# Designing a minibinder for a phage tail assembly protein

The target is a phage tail assembly protein.

Target sequence: MSVSIKKQNDDVFEVTVADSITTIHEVTVTNQRLSDLTDNNVTKIQLLEFSFRFLLQREPNTSILSSFDINVISKYFSNYKDEVRRWCDEG

Starting binder sequence: NKISEEQKEEIKELAYEVASKALAKGKKEYAYNIYGNQEYWQEYASNEKQFKEIISILRRKLAAL

Every structure and every effect on binding here is a computational prediction, not a measurement.

## Helix 2 and the target's aromatic pair

Problem: Are three binder substitutions, N to R at position 33, E to M at 43 and F to Y at 51, bad news for binding?

Solution: No, good news: predicted binding rises. The starting design has no reliable placement, whereas this variant docks with R33, on helix 2, forming a salt bridge to target E59 and resting against target F77. M43 and Y51 make no lasting contact, though their contributions cannot be separated from the arginine's. This variant becomes the reference, the best design so far, on which new variants are built and against which they are judged.

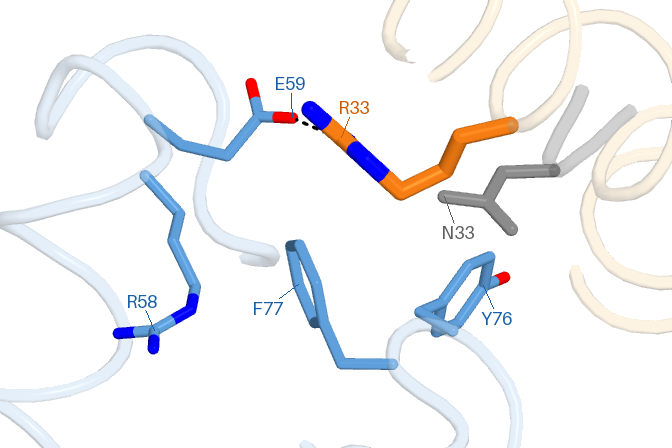
N to R at position 33, with the old side chain gray, the new one orange, and target R58, E59, Y76 and F77 blue. Throughout, dashed lines are the polar contacts of just the one model drawn; the text counts only contacts that most of the models share.

Problem: Does R to M at position 33 reduce binding?

Solution: Yes, predicted binding falls. Arginine reaches both target E59 and F77, but with methionine the binder has no convincing placement. A site between an acid and an aromatic ring probably prefers a side chain offering positive charge as well as length. R33 stays.

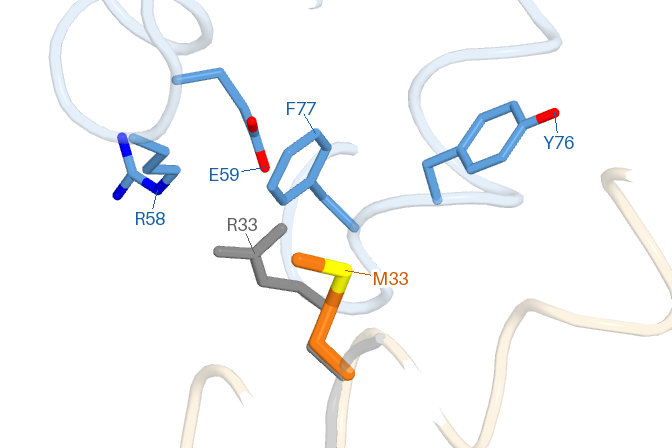
R to M at position 33, overlaid on the reference pose beside target R58, E59, Y76 and F77.

Problem: Do E to D at position 29, N to M at 37 and Q to V at 42 compromise binding?

Solution: Yes, modelled binding is compromised, and the set is dropped. Of the original residues, only N37 consistently touches the target, at Y76, and the variant docks unreliably. Aspartate and valine are both poor helix formers and might unsettle helix 2, but this variant alone cannot assign blame.

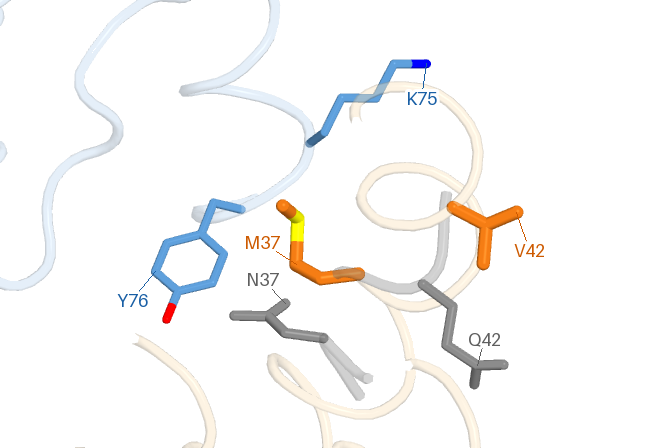
N to M at position 37 and Q to V at 42, with target K75 and Y76.

## Helices 2 and 3 against the target's loop and Y76

Problem: Does the binder gain or lose affinity with E to H at position 53?

Solution: It loses a great deal of predicted affinity. E53, on helix 3, lies against target L65 and hydrogen-bonds to both the backbone and side chain of target S66. With histidine, no clear binding mode remains. A carboxylate can accept hydrogen bonds through two oxygens, an arrangement the ring probably cannot copy, so E53 is kept.

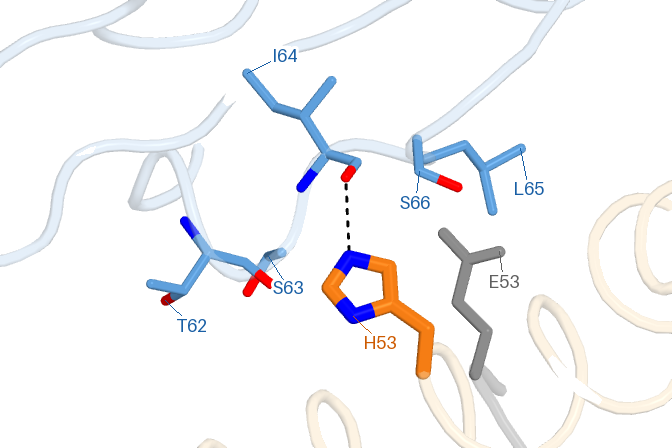
E to H at position 53, with target T62, S63, I64, L65 and S66.

Problem: What is the effect of R to Y at position 33, W to M at 41 and Y to A at 44?

Solution: Very unfavourable: predicted binding suffers badly. In the reference, R33 meets target E59 and F77, W41 meets target Y76, and Y44 covers target L65. The variant cannot be placed reliably and is discarded. Losing a charge and two established aromatic contacts probably strips too much from helix 2, though each substitution's share is unknown.

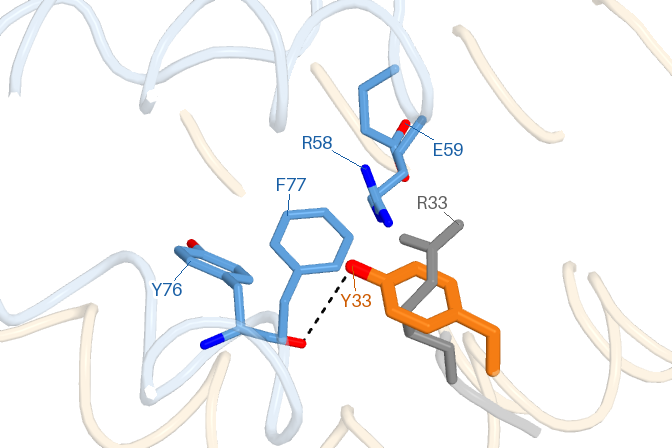
R to Y at position 33, with target R58, E59, Y76 and F77.

Problem: Is N to K at position 37 bad news for binding?

Solution: Yes, predicted binding drops sharply, and lysine is rejected. Asparagine rests on target Y76, while the lysine variant finds no settled position. Target K75 is close by, so repulsion between positive charges is a plausible cause.

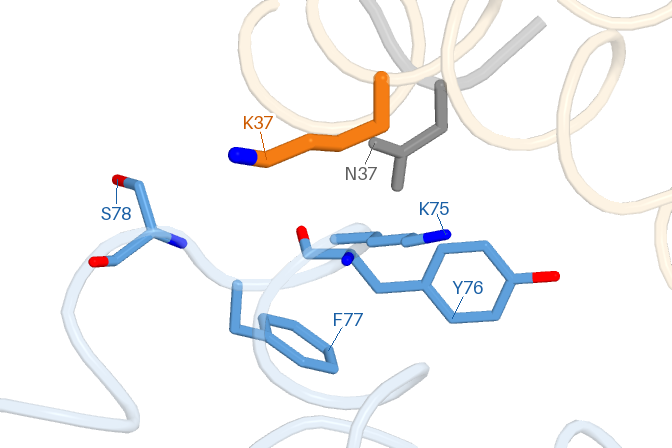
N to K at position 37, with target K75, Y76, F77 and S78.

Problem: Does N to M at position 37, on its own, reduce binding?

Solution: No, it increases predicted binding, and M37 joins the reference. Methionine keeps the contact with target Y76 and adds target K75, probably because an uncharged, flexible chain suits both the ring and lysine's hydrocarbon stem. Nearby, binder R33 now touches target Y76, binder W41 hydrogen-bonds to it, and binder Y40 leaves it for target V72. The earlier triple containing M37 therefore seems to suffer from D29, V42 or the combination.

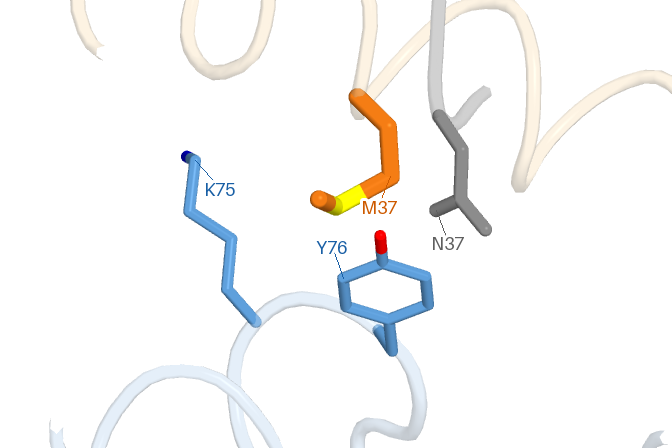
N to M at position 37, with target K75 and Y76.

## Around the edges of the contact face

Problem: Does L to Y at position 58 compromise binding?

Solution: Yes, modelled binding is severely compromised, so L58 stays. This helix 3 leucine has no persistent target contact, yet tyrosine leaves the docking uncertain. Interface contacts do not explain the loss, though a bulkier ring may disturb how the binder's own helices fit together.

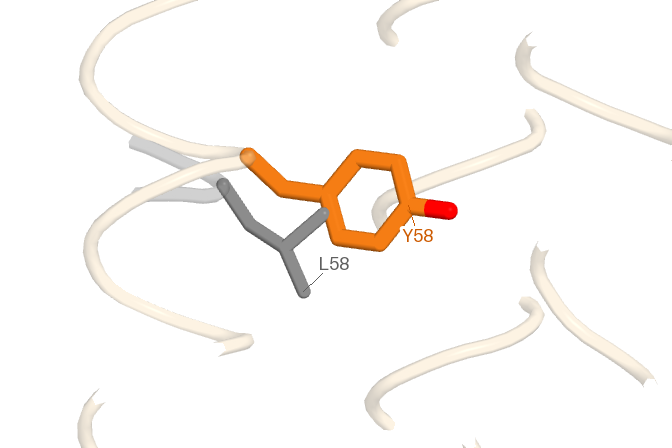
L to Y at position 58, with no target residue near enough to draw.

Problem: Does Y to L at position 35 gain or lose affinity compared with the reference?

Solution: It gains predicted affinity, and L35 is carried forward. Neither residue steadily touches the target, but contacts shift elsewhere. Binder Y40 reaches target L65, and binder K61 gains a hydrogen bond to target Y76. Meanwhile, the binder loses R33's salt bridge to target E59, W41's hydrogen bond to target Y76 and E53's contact with target L65. Leucine may adjust how the helices sit, and the R33 salt bridge appears dispensable in this setting.

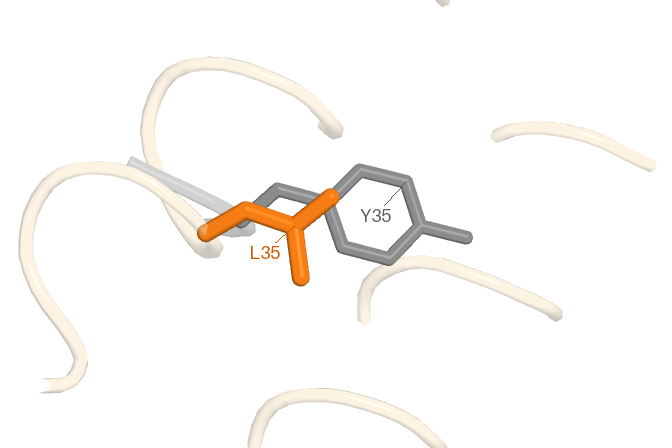
Y to L at position 35, with no target residue within drawing range.

Problem: How do Q to L at position 50 and I to V at 54 affect binding?

Solution: Favourably: computed binding improves, and both enter the reference. L50 grazes target S66, where glutamine has no regular contact, and V54 gives up isoleucine's faint touch on target L65. Such small changes hardly explain the gain, and neither substitution can claim it alone.

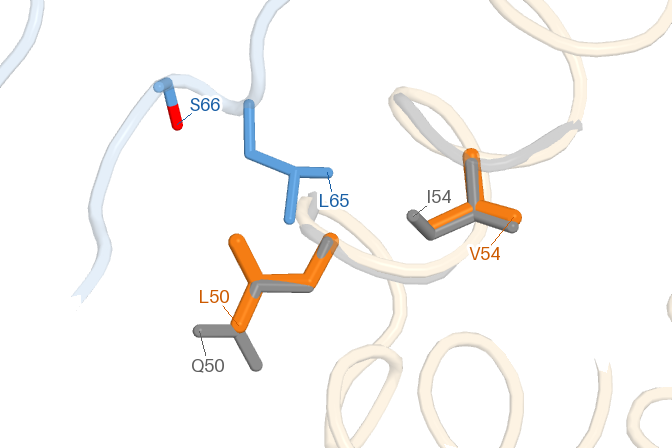
Q to L at position 50 and I to V at 54, with target L65 and S66.

## The neighbours of target Y76

Problem: Is K to R at position 61 bad news for binding?

Solution: Yes, predicted binding suffers. Both residues form a salt bridge with target E59, but lysine hydrogen-bonds to target Y76, whereas arginine only leans against it. Lysine's compact tip seems better placed to serve both partners, so K61 stays.

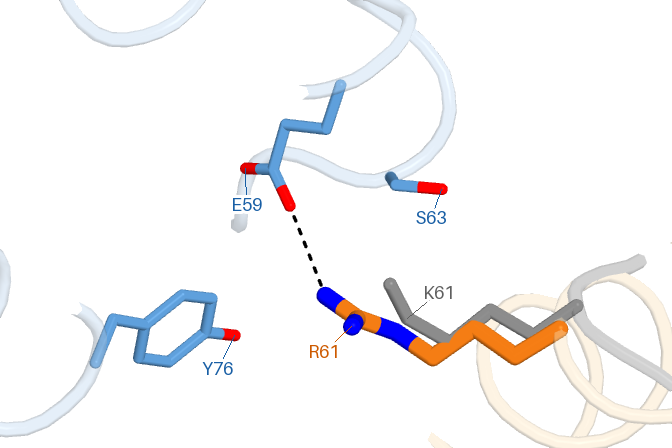
K to R at position 61, with target E59, S63 and Y76.

Problem: Does W to L at position 41 reduce binding?

Solution: Yes, it is expected to. Tryptophan lies against target Y76, while leucine merely brushes target L65. A new hydrogen bond from binder Y44 to the backbone of target S66 does not make up the difference. The site probably needs tryptophan's broad surface and reach, and W41 is retained.

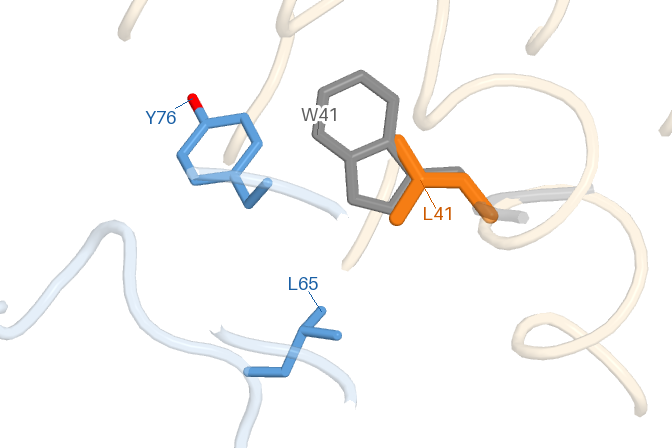
W to L at position 41, with target L65 and Y76.

## From helix 1 across the contact face

Problem: Does A to I at position 15 compromise binding?

Solution: Yes, modelled binding weakens, and A15 remains. Neither side chain at this helix 1 position holds a target contact, and although binder I34 newly touches target Y76, the contacts do not account for the loss. Branched isoleucine may crowd the binder's fold.

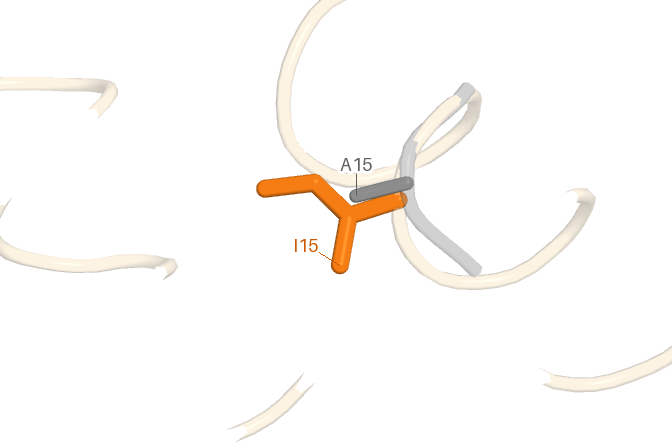
A to I at position 15, with no target residue close enough to show.

Problem: Does the binder gain or lose affinity with I to F at position 57?

Solution: It loses heavily in predicted affinity. I57 sits against target S63, and the phenylalanine variant has no dependable placement. Helix 3 probably passes too close to this small serine to fit a rigid ring, so isoleucine is kept.

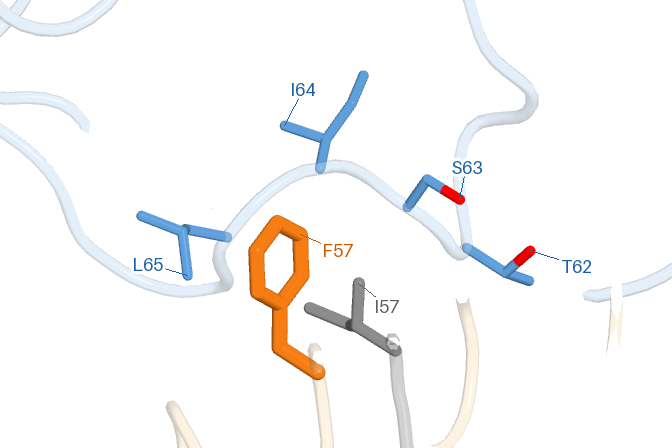
I to F at position 57, with target T62, S63, I64 and L65.

Problem: What is the effect of Y to A at position 40?

Solution: Strongly unfavourable: computed binding falls steeply. Y40 covers target V72, and with alanine the docking becomes uncertain. A lone methyl group presumably cannot span the gap to that hydrophobic side chain. Y40 stays.

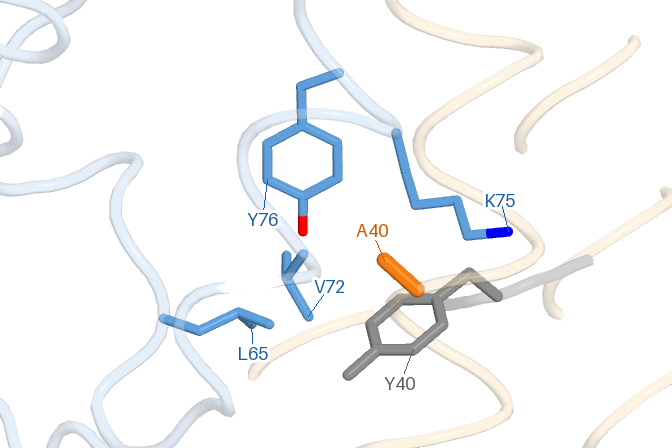
Y to A at position 40, with target L65, V72, K75 and Y76.

## Helix 3 beside target S66

Problem: Is L to N at position 50 bad news for binding?

Solution: Yes, predicted binding declines, so L50 is retained. Asparagine loses leucine's light touch on target S66. Binder K61 also loses its hydrogen bond to target Y76, although binder W41 gains one there and binder R60 gains one to the backbone of target T62. Leucine's greater hydrophobicity and stronger preference for helices may matter more than its slight contact.

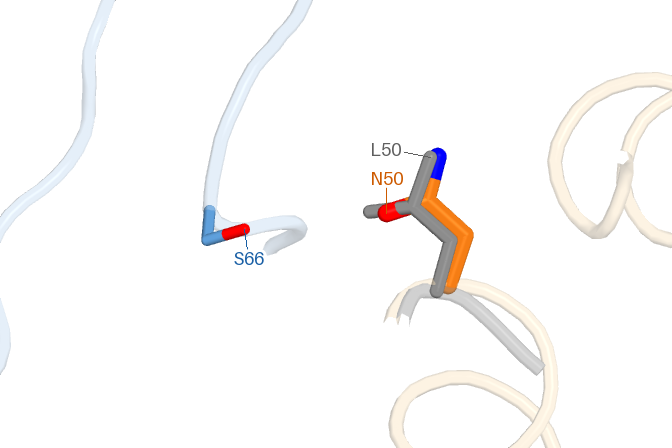
L to N at position 50, with target S66.

Problem: Does E to R at position 53 reduce binding?

Solution: Yes, it greatly reduces predicted binding, and E53 stays. Glutamate nestles against target S66 and hydrogen-bonds to its backbone and side chain, while the arginine variant has no clear binding mode. Arginine's side chain donates hydrogen bonds rather than accepting them. Together with the histidine result, this suggests that the loop wants a carboxylate.

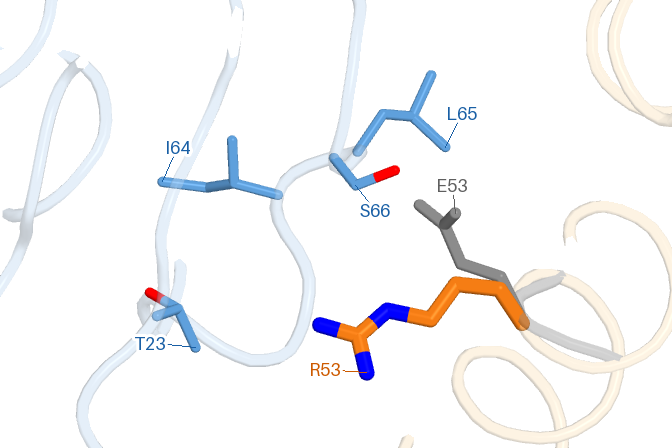
E to R at position 53, overlaid on the reference pose beside target T23, I64, L65 and S66.

## What the target wants from a binder

The best design carries R33, L35, M37, M43, L50, Y51 and V54. Its predicted binding is far better than the starting design's, and its interface is modelled with confidence.

Final binder sequence: NKISEEQKEEIKELAYEVASKALAKGKKEYAYRILGMQEYWQMYASNEKLYKEVISILRRKLAAL

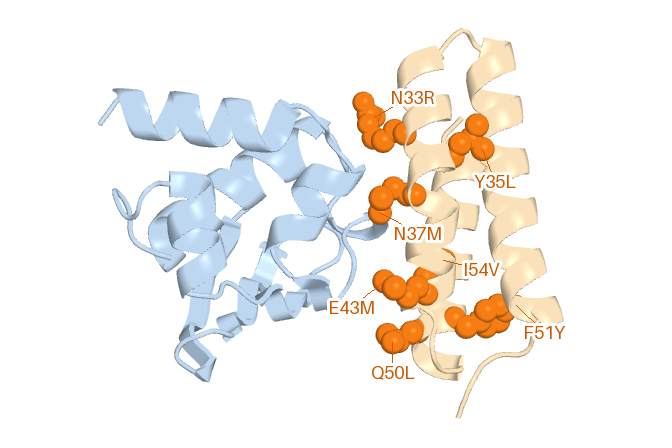
The whole final complex, with the target pale blue, the binder pale orange and side chains that differ from the start as orange spheres.

On helix 2, the predictions favour large side chains covering the target's hydrophobic surface: R33 against target Y76 and F77, uncharged M37 against target K75 and Y76, and aromatic Y40 and W41 against target V72 and Y76 respectively. Binder Y44, never changed alone, covers target L65 and hydrogen-bonds to target S66.

On helix 3, they favour a precise fit: a carboxylate at 53 for target S66, aliphatic I57 against target S63, and K61 linking target E59 and Y76. Binder R60 rests on target T62 but is untested. Around these contacts, they favour leucine at binder positions 35, 50 and 58, and alanine at 15.

The predictions argue against replacing the binder's R33 or E53, putting positive charge at 37, shrinking the aromatics at 40 and 41, adding bulk at 15, 57 or 58, and treating arginine as interchangeable with lysine at 61.